Editing a nanobody against a MoaD/ThiS family protein

The surface that the nanobody covered was a largely hydrophobic face of a MoaD/ThiS family protein from Thermanaeromonas. It included an exposed tyrosine, a cluster of leucines and the target's C-terminal tail.

Target sequence: MEITLKYYNLVSEVTGKTTERFPLPEGKEGLTLAELLELLIQRYGKEMGKLLFREPRKVNPSLLILANGQLLTRGEGNIEEMGQQFIGPGAEIALLSAIAGG

Starting nanobody: EVQLVESGGGLVQTGGSLRLSCTASGSISGFRLFGWYRQVPGTQYELVAGILSGGNLVYEDSVKGRFTISRDNAKNTLYLQMNSLKPEDTGMYYCAGVPRGSNRQSWGQGTQVTVSS

Predicted structure:
Amino acid sequence: MEITLKYYNLVSEVTGKTTERFPLPEGKEGLTLAELLELLIQRYGKEMGKLLFREPRKVNPSLLILANGQLLTRGEGNIEEMGQQFIGPGAEIALLSAIAGG
Amino acid sequence: EVQLVESGGGLVQTGGSLRLSCTASGSISGFRLFGWYRQVPGTQYELVAGILSGGNLVYEDSVKGRFTISRDNAKNTLYLQMNSLKPEDTGMYYCAGVPRGSNRQSWGQGTQVTVSS
């Protein structure tokens, strides 16, 4: 079972990819947004962490995350609230860091 | 590359209104993550209002009910109607979107909005 990640702007530079089929953790039929973000940091390291989080437990306010076209990022970026949102198999997740290119 | 040019910013008093326009050099049909962004302290940009895939509209909580995003595909133009403006709405506003077939957001040069007391 897998989800599809699409990387935009600076996120694609950190991953080196524009699209990635991301297998779900063994035995799971989905994951929370918080779990996805932790897995991305594990795979891509500190540079990904800096893109995703401004402070511990606060998602970067310039980060947009969408699931199947629905915006998941909101408010002040409190991961305890937004991070509980569920992502099921076959979901398309877009990650974009809204940093002006020039 | 598609170029985006913003206009309509300016100085306005609290309670006033402005209408921002963003004109593209090519078709905006198929644009994704299309919207208006503003700079915030400590970060580069925050989404103010957007038109997402499927046509869903999204607004930052602080502007809901006051700002309206829309577009006119025939004119290749994105709009932001800003009503009941407050001093905290002051900032540089940018139009940005991902053209069809791209994974890179095209950005305009920005237009300044200044809301005085």

All structures and outcomes here came from prediction rather than measurement, and real binding may differ. Residues are numbered sequentially along each chain, without an antibody numbering scheme.

At the start, the binder's CDR3 lay by target Tyr8, Asn9 and Thr18, its CDR1 and CDR2 reached the leucines, and its framework met the tail. Each step edited the best design so far, called the reference.

The first step made Arg32Leu in CDR1, Val58Ile in CDR2 and Val98Ile in CDR3. Predicted affinity for the target improved. Arg32 had only grazed target Tyr8, whereas leucine rested against Tyr8 and Leu66. Ile58 kept valine's contact with target Leu71 and added Leu64, while Ile98 stayed on Tyr8. The binder moved, and its Leu33 lost Tyr8 while its Tyr45 lost target Ala98 and Ile99. More hydrocarbon plausibly suited this oily face, though no edit could be credited alone. This variant became the reference.

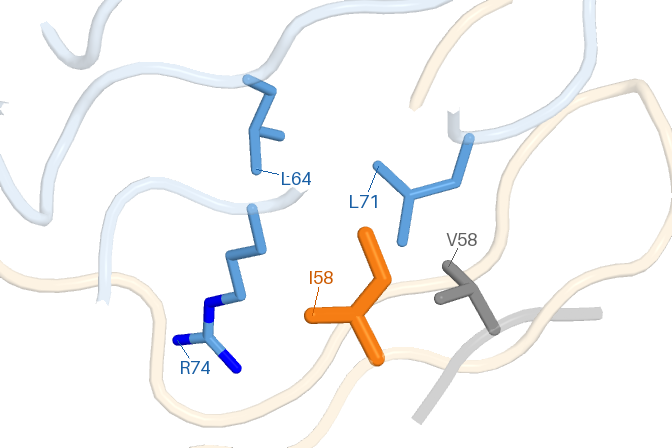
Val58Ile with target Leu64, Leu71 and Arg74; close-ups show old side chains in gray, new ones in orange and target residues in blue. In every panel, a dashed line is a polar contact in that particular model; some don't hold up in repeat predictions, and the text doesn't count them.

Next came Leu32Phe, Gly54Ala in CDR2 and Ile98Lys. Against the reference, this variant lost heavily on predicted affinity. It could not be placed reliably, so its contacts were unknown. The edits enlarged a residue touching target Tyr8 and Leu66, added a methyl near target Gly69 and put a charge where isoleucine had met Tyr8. Any of these could have hurt.

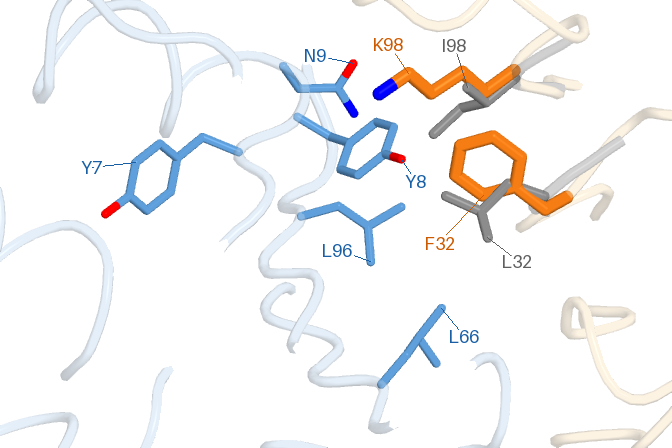
Ile98Lys and Leu32Phe laid onto the earlier design's pose, with target Tyr7, Tyr8, Asn9, Leu66 and Leu96.

The following step made Tyr59Gln in CDR2. The complex was predicted to hold about as tightly as the reference. Both residues formed a backbone hydrogen bond to target Arg74, which may explain why the side chain mattered little. The reference kept tyrosine.

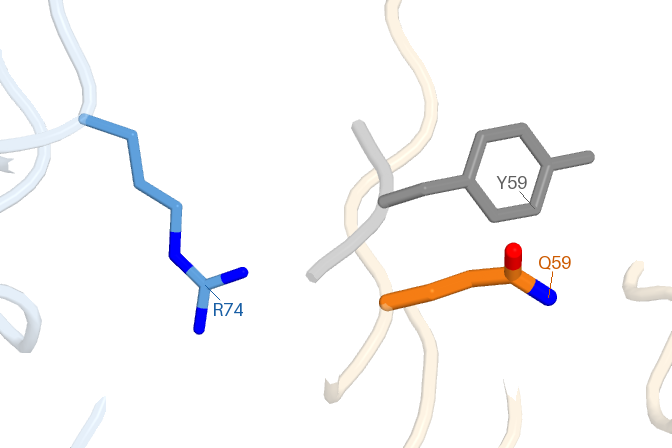
Tyr59Gln beside target Arg74.

Ile58Asn, Ile98Leu and, in CDR3, Gln105Asp were then combined. As a variant of the reference, this was expected to be a weaker binder. Its position on the target was uncertain. Asparagine put a polar group where Ile58 had touched target Leu64 and Leu71, leucine reshaped the side chain facing target Tyr8, and aspartate replaced a neutral hydrogen-bond partner of target Asn9. Their effects could not be separated.

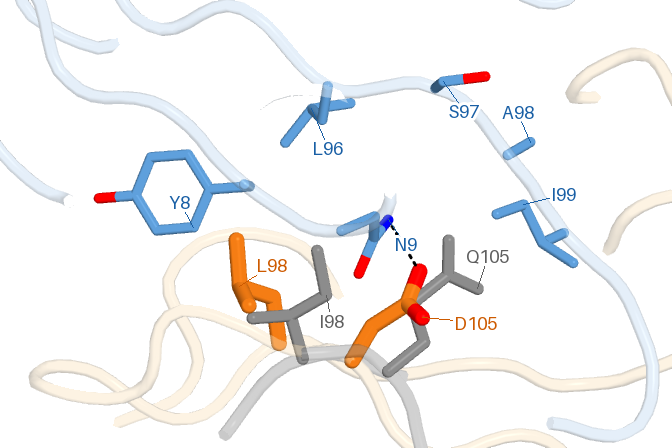
Gln105Asp and Ile98Leu with target Tyr8, Asn9 and Leu96 through Ile99.

A variant with Tyr59Gln, Ile98Asn and, in CDR3, Arg104Ser was built from the reference. It was the weaker binder in prediction, and no dependable complex emerged. Since Tyr59Gln had been neutral alone, suspicion fell on losing Ile98's nonpolar contact with target Tyr8, Arg104's salt bridge with target Glu13, or both.

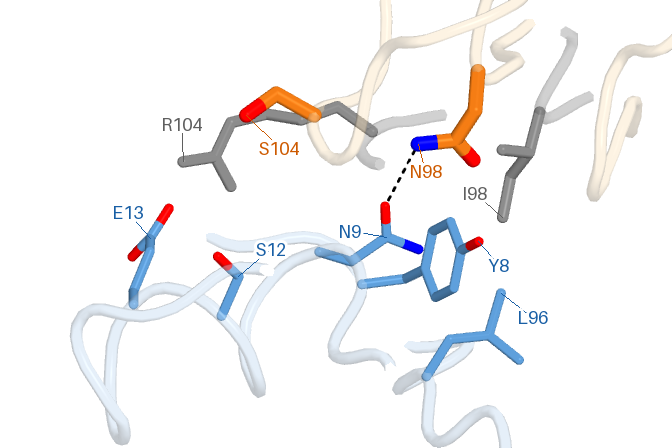
Ile98Asn and Arg104Ser with target Tyr8, Asn9, Ser12, Glu13 and Leu96.

Ile98Thr was tried by itself. Computed affinity worsened, and the binding arrangement was again unresolved. Threonine branches like the valine and isoleucine that had sat against target Tyr8, but carries a hydroxyl. This suggested that the ring needed a nonpolar neighbor.

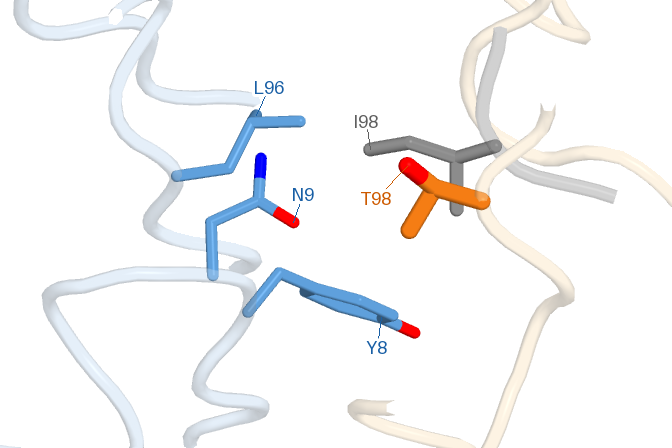
Ile98Thr with target Tyr8, Asn9 and Leu96.

The next edit was Gln105Ser. Against the reference, it won on predicted affinity. Serine kept the hydrogen bonding to target Asn9, including through the backbone, while giving up glutamine's packing there. Binder Glu46 gained contact with target Pro61 and binder Trp107 with target Ala98, while binder Leu52 and Ile58 lost target Leu71 and Leu64, respectively. A smaller, neutral polar residue may have let the surfaces settle better. Ser105 was carried into the new reference.

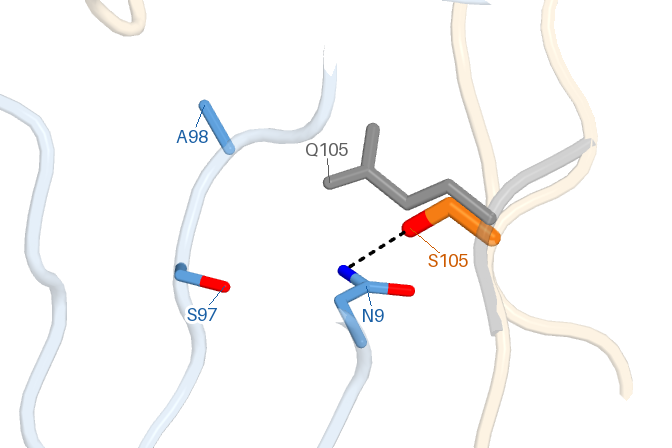
Gln105Ser with target Asn9, Ser97 and Ala98.

Leu33Trp in CDR1 was then joined by Asn103Leu and Ser105Lys in CDR3. The complex was expected to hold far less tightly than the reference, and its geometry could not be trusted. Leu33 had brushed target Leu64 and Leu96. Asn103 had touched target Tyr8 and Thr18 and hydrogen-bonded to Asn9 and Ser12, while Ser105 had bonded to Asn9. Added bulk, lost polar contacts or the new charge could each have contributed.

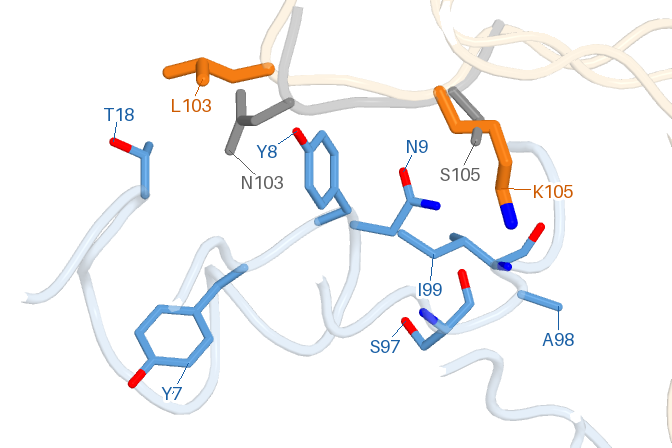
Asn103Leu and Ser105Lys laid onto the earlier design's pose, with target Tyr7 through Asn9, Thr18 and Ser97 through Ile99.

Another step made Leu52Ile in CDR2. This variant of the reference was a weaker binder in the model. Isoleucine kept leucine's contact with target Leu66 and added Leu71, but binder Glu46 lost a salt bridge to target Arg54. The contacts did not clearly explain the result, and an extra hydrophobic contact was evidently no guarantee of gain.

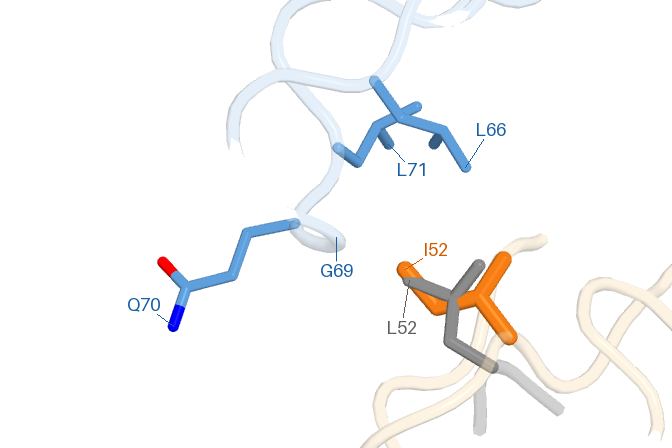
Leu52Ile with target Leu66, Gly69, Gln70 and Leu71.

Ser53Ile in CDR2 and Gly101Ala and Asn103Tyr in CDR3 were built into the reference together. The result was predicted to be the weaker binder. Ile53 reached target Gly69, where serine had made no lasting contact, and binder position 101 stayed off the target. Tyr103 lay against target Lys6 and Thr18 but gave up asparagine's hydrogen bonds and Tyr8 contact. The binder repositioned, gaining framework contacts with the target's tail while its Leu32 left target Leu66 and its Glu46 left target Arg54 and Pro61. No single cause stood out.

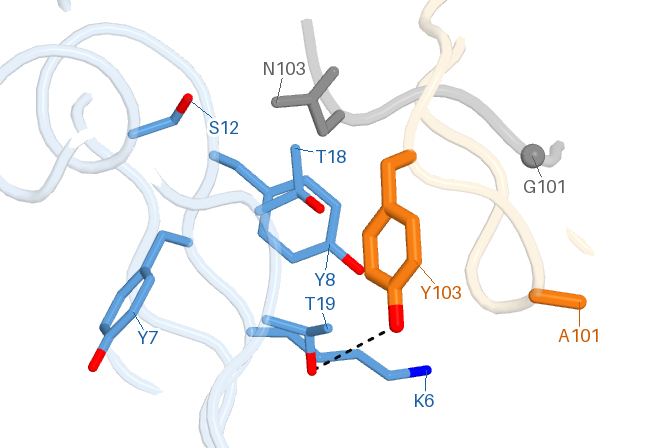
Asn103Tyr and Gly101Ala with target Lys6 through Tyr8, Ser12, Thr18 and Thr19.

The binder's Gly101Ala was then tested alone. Predicted affinity worsened sharply. Neither residue touched the target consistently, yet the binder moved. Its Ile58 gained target Leu64 and its Arg100 a backbone hydrogen bond to target Tyr8, but its Glu46 lost target Arg54 and Pro61, and its Leu47 lost a hydrogen bond to target Arg74. Glycine permits backbone angles that alanine resists, so it may have supported the shape of CDR3.

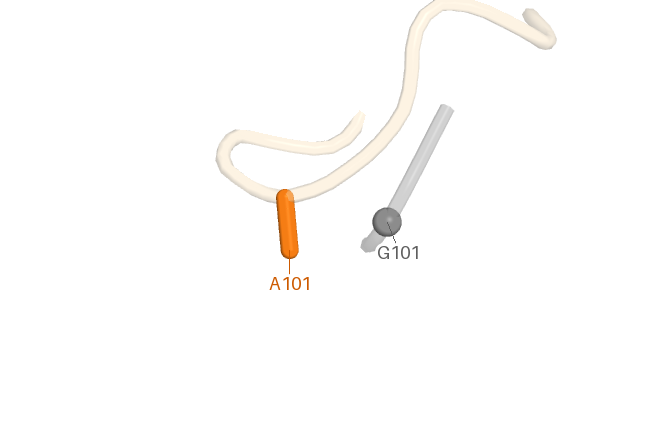
Gly101Ala, with no target residue close enough to draw.

Arg104Ile followed. Against the reference, it lost by a wide margin on computed affinity, with no reliable placement. Isoleucine could not replace arginine's salt bridge to target Glu13. Together with the earlier variant containing serine here, this suggested that the charge helped anchor the reference.

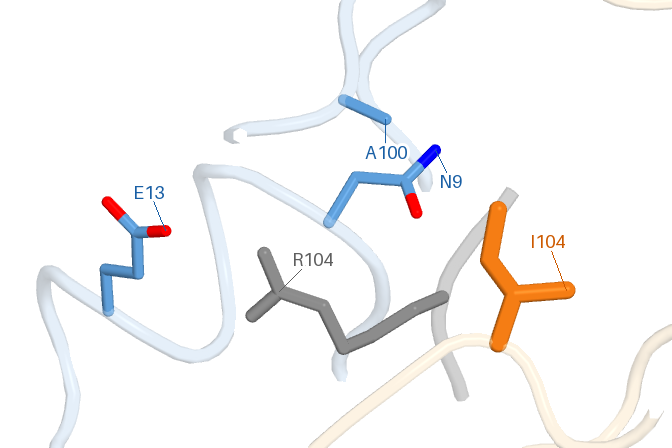
Arg104Ile with target Asn9, Glu13 and Ala100.

The next step made Pro99Asn in CDR3. The complex was predicted to hold much less tightly than the reference. Proline had made no persistent contact, and asparagine only skimmed target Tyr8. As the binder shifted, its Leu32 traded target Leu66 for Leu96, its Gln44 and Tyr45 engaged the tail, and its Glu46 lost target Arg54 and Pro61. Removing proline may have changed the loop's preferred shape in a way its neighbors did not support.

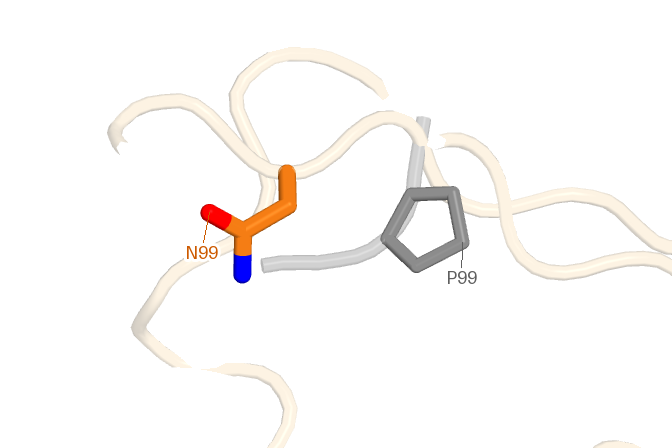
Pro99Asn, with no target residue near enough to show.

Ser53Ile, Pro99Asn and Asn103Tyr were then combined. As a variant of the reference, this was predicted to be a far stronger binder. Ile53 and Asn99, replacing residues without lasting contacts, lightly touched the target, the former at Leu66 and Gly69 and the latter at Tyr8. Tyr103 gave up asparagine's hydrogen bonds but lay against target Lys6, Tyr8 and Thr18. In the altered pose, binder Leu32 exchanged target Leu66 for Ala94 and Leu96, and binder Thr43 formed a backbone hydrogen bond with target Gly102. Binder Glu46 again lost target Arg54 and Pro61, so those contacts were dispensable here.

Each edit had appeared in a losing variant. Perhaps the altered loop helped seat the tyrosine, but Ser53Ile and Asn103Tyr were never tested as a pair alone, so the credit belonged to the combination. It became the reference.

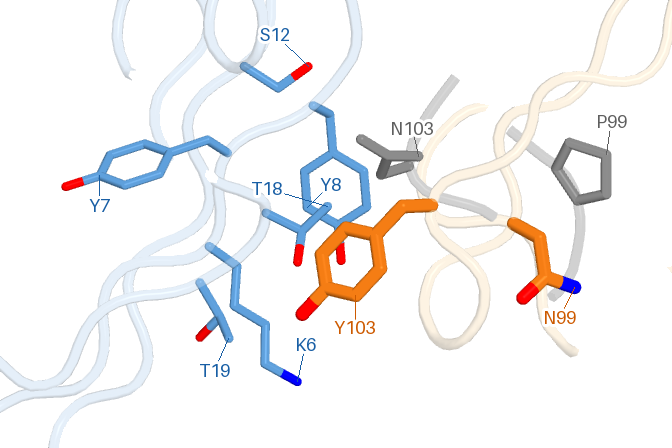
Asn103Tyr and Pro99Asn with target Lys6 through Tyr8, Ser12, Thr18 and Thr19.

A variant with Leu52Met, Ile98His and, in CDR3, Arg100Val was built from this reference. It was much the weaker binder in prediction, and its placement remained uncertain. Leu52 had touched target Leu66 and Leu71, and Ile98 had touched Tyr8. Arg100, despite sitting near the positive target Lys6, had formed a salt bridge with Glu92 and a backbone hydrogen bond to Tyr8. Losing that bridge or adding polarity at position 98 could have contributed, as could the more flexible methionine.

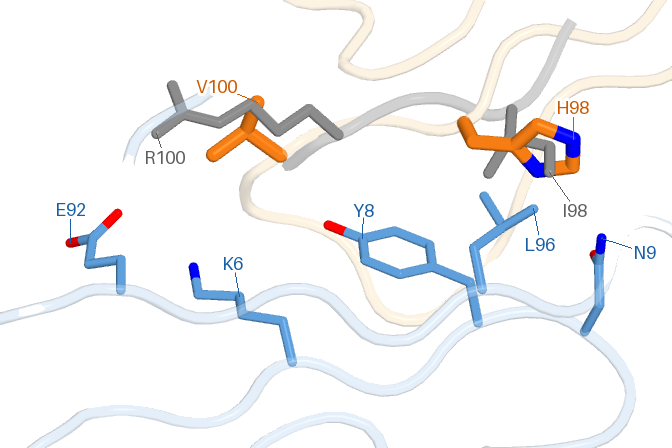
Ile98His and Arg100Val with target Lys6, Tyr8, Asn9, Glu92 and Leu96.

Leu52Phe was tried alone. Predicted affinity fell steeply. Phenylalanine kept target Leu71 but left Leu66 for Leu64 and Arg74. The binder was displaced, its Leu32 losing target Ala94 and Leu96 and its Leu33 also losing Leu96. The ring was probably too bulky for leucine's place.

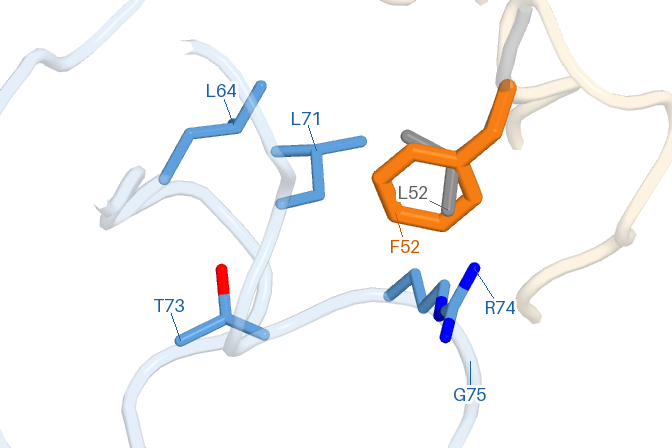
Leu52Phe with target Leu64, Leu71 and Thr73 through Gly75, the old binder laid onto the new pose.

The best design overall carried Arg32Leu, Ser53Ile, Val58Ile, Val98Ile, Pro99Asn, Asn103Tyr and Gln105Ser. It was predicted to bind far better than the start, with a confidently modelled interface.

Final nanobody: EVQLVESGGGLVQTGGSLRLSCTASGSISGFLLFGWYRQVPGTQYELVAGILIGGNLIYEDSVKGRFTISRDNAKNTLYLQMNSLKPEDTGMYYCAGINRGSYRSSWGQGTQVTVSS

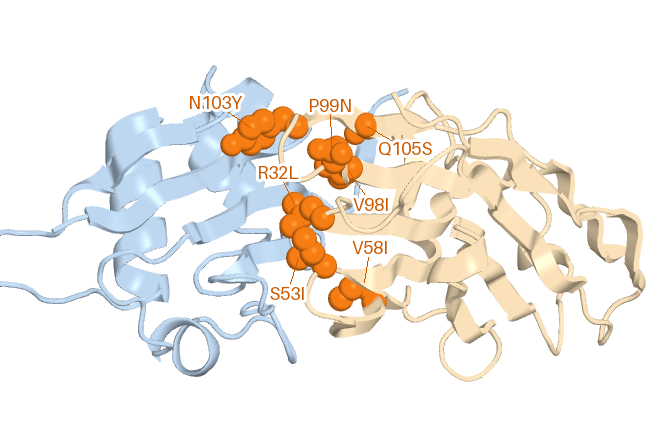
The final complex, with the target pale blue, the binder pale orange and side chains differing from the start as orange spheres.

The predictions favored nonpolar cover for the target's Tyr8 and leucines: binder Leu32 against Tyr8, Ala94 and Leu96, Leu33 against Leu96, Ile98 against Tyr8, and Leu52 against Leu66 and Leu71. They favored aromatic Tyr103 across target Lys6, Tyr8 and Thr18 when accompanied by Ile53 and Asn99. At the polar edge, the preferred design paired Arg100 with target Glu92 and kept a small, neutral serine at 105. Its framework held the tail, with Thr43, Tyr45 and Leu47 bonding backbone to backbone with target Gly102, Ala100 and Ala98, and Gln44 and Trp107 adding side-chain contacts.

The predictions argued against polar residues at binder position 98 and against isoleucine or phenylalanine at 52. In the backgrounds tested, they also disfavored replacing binder Gly101 or Arg104, or removing Pro99 without accompanying edits.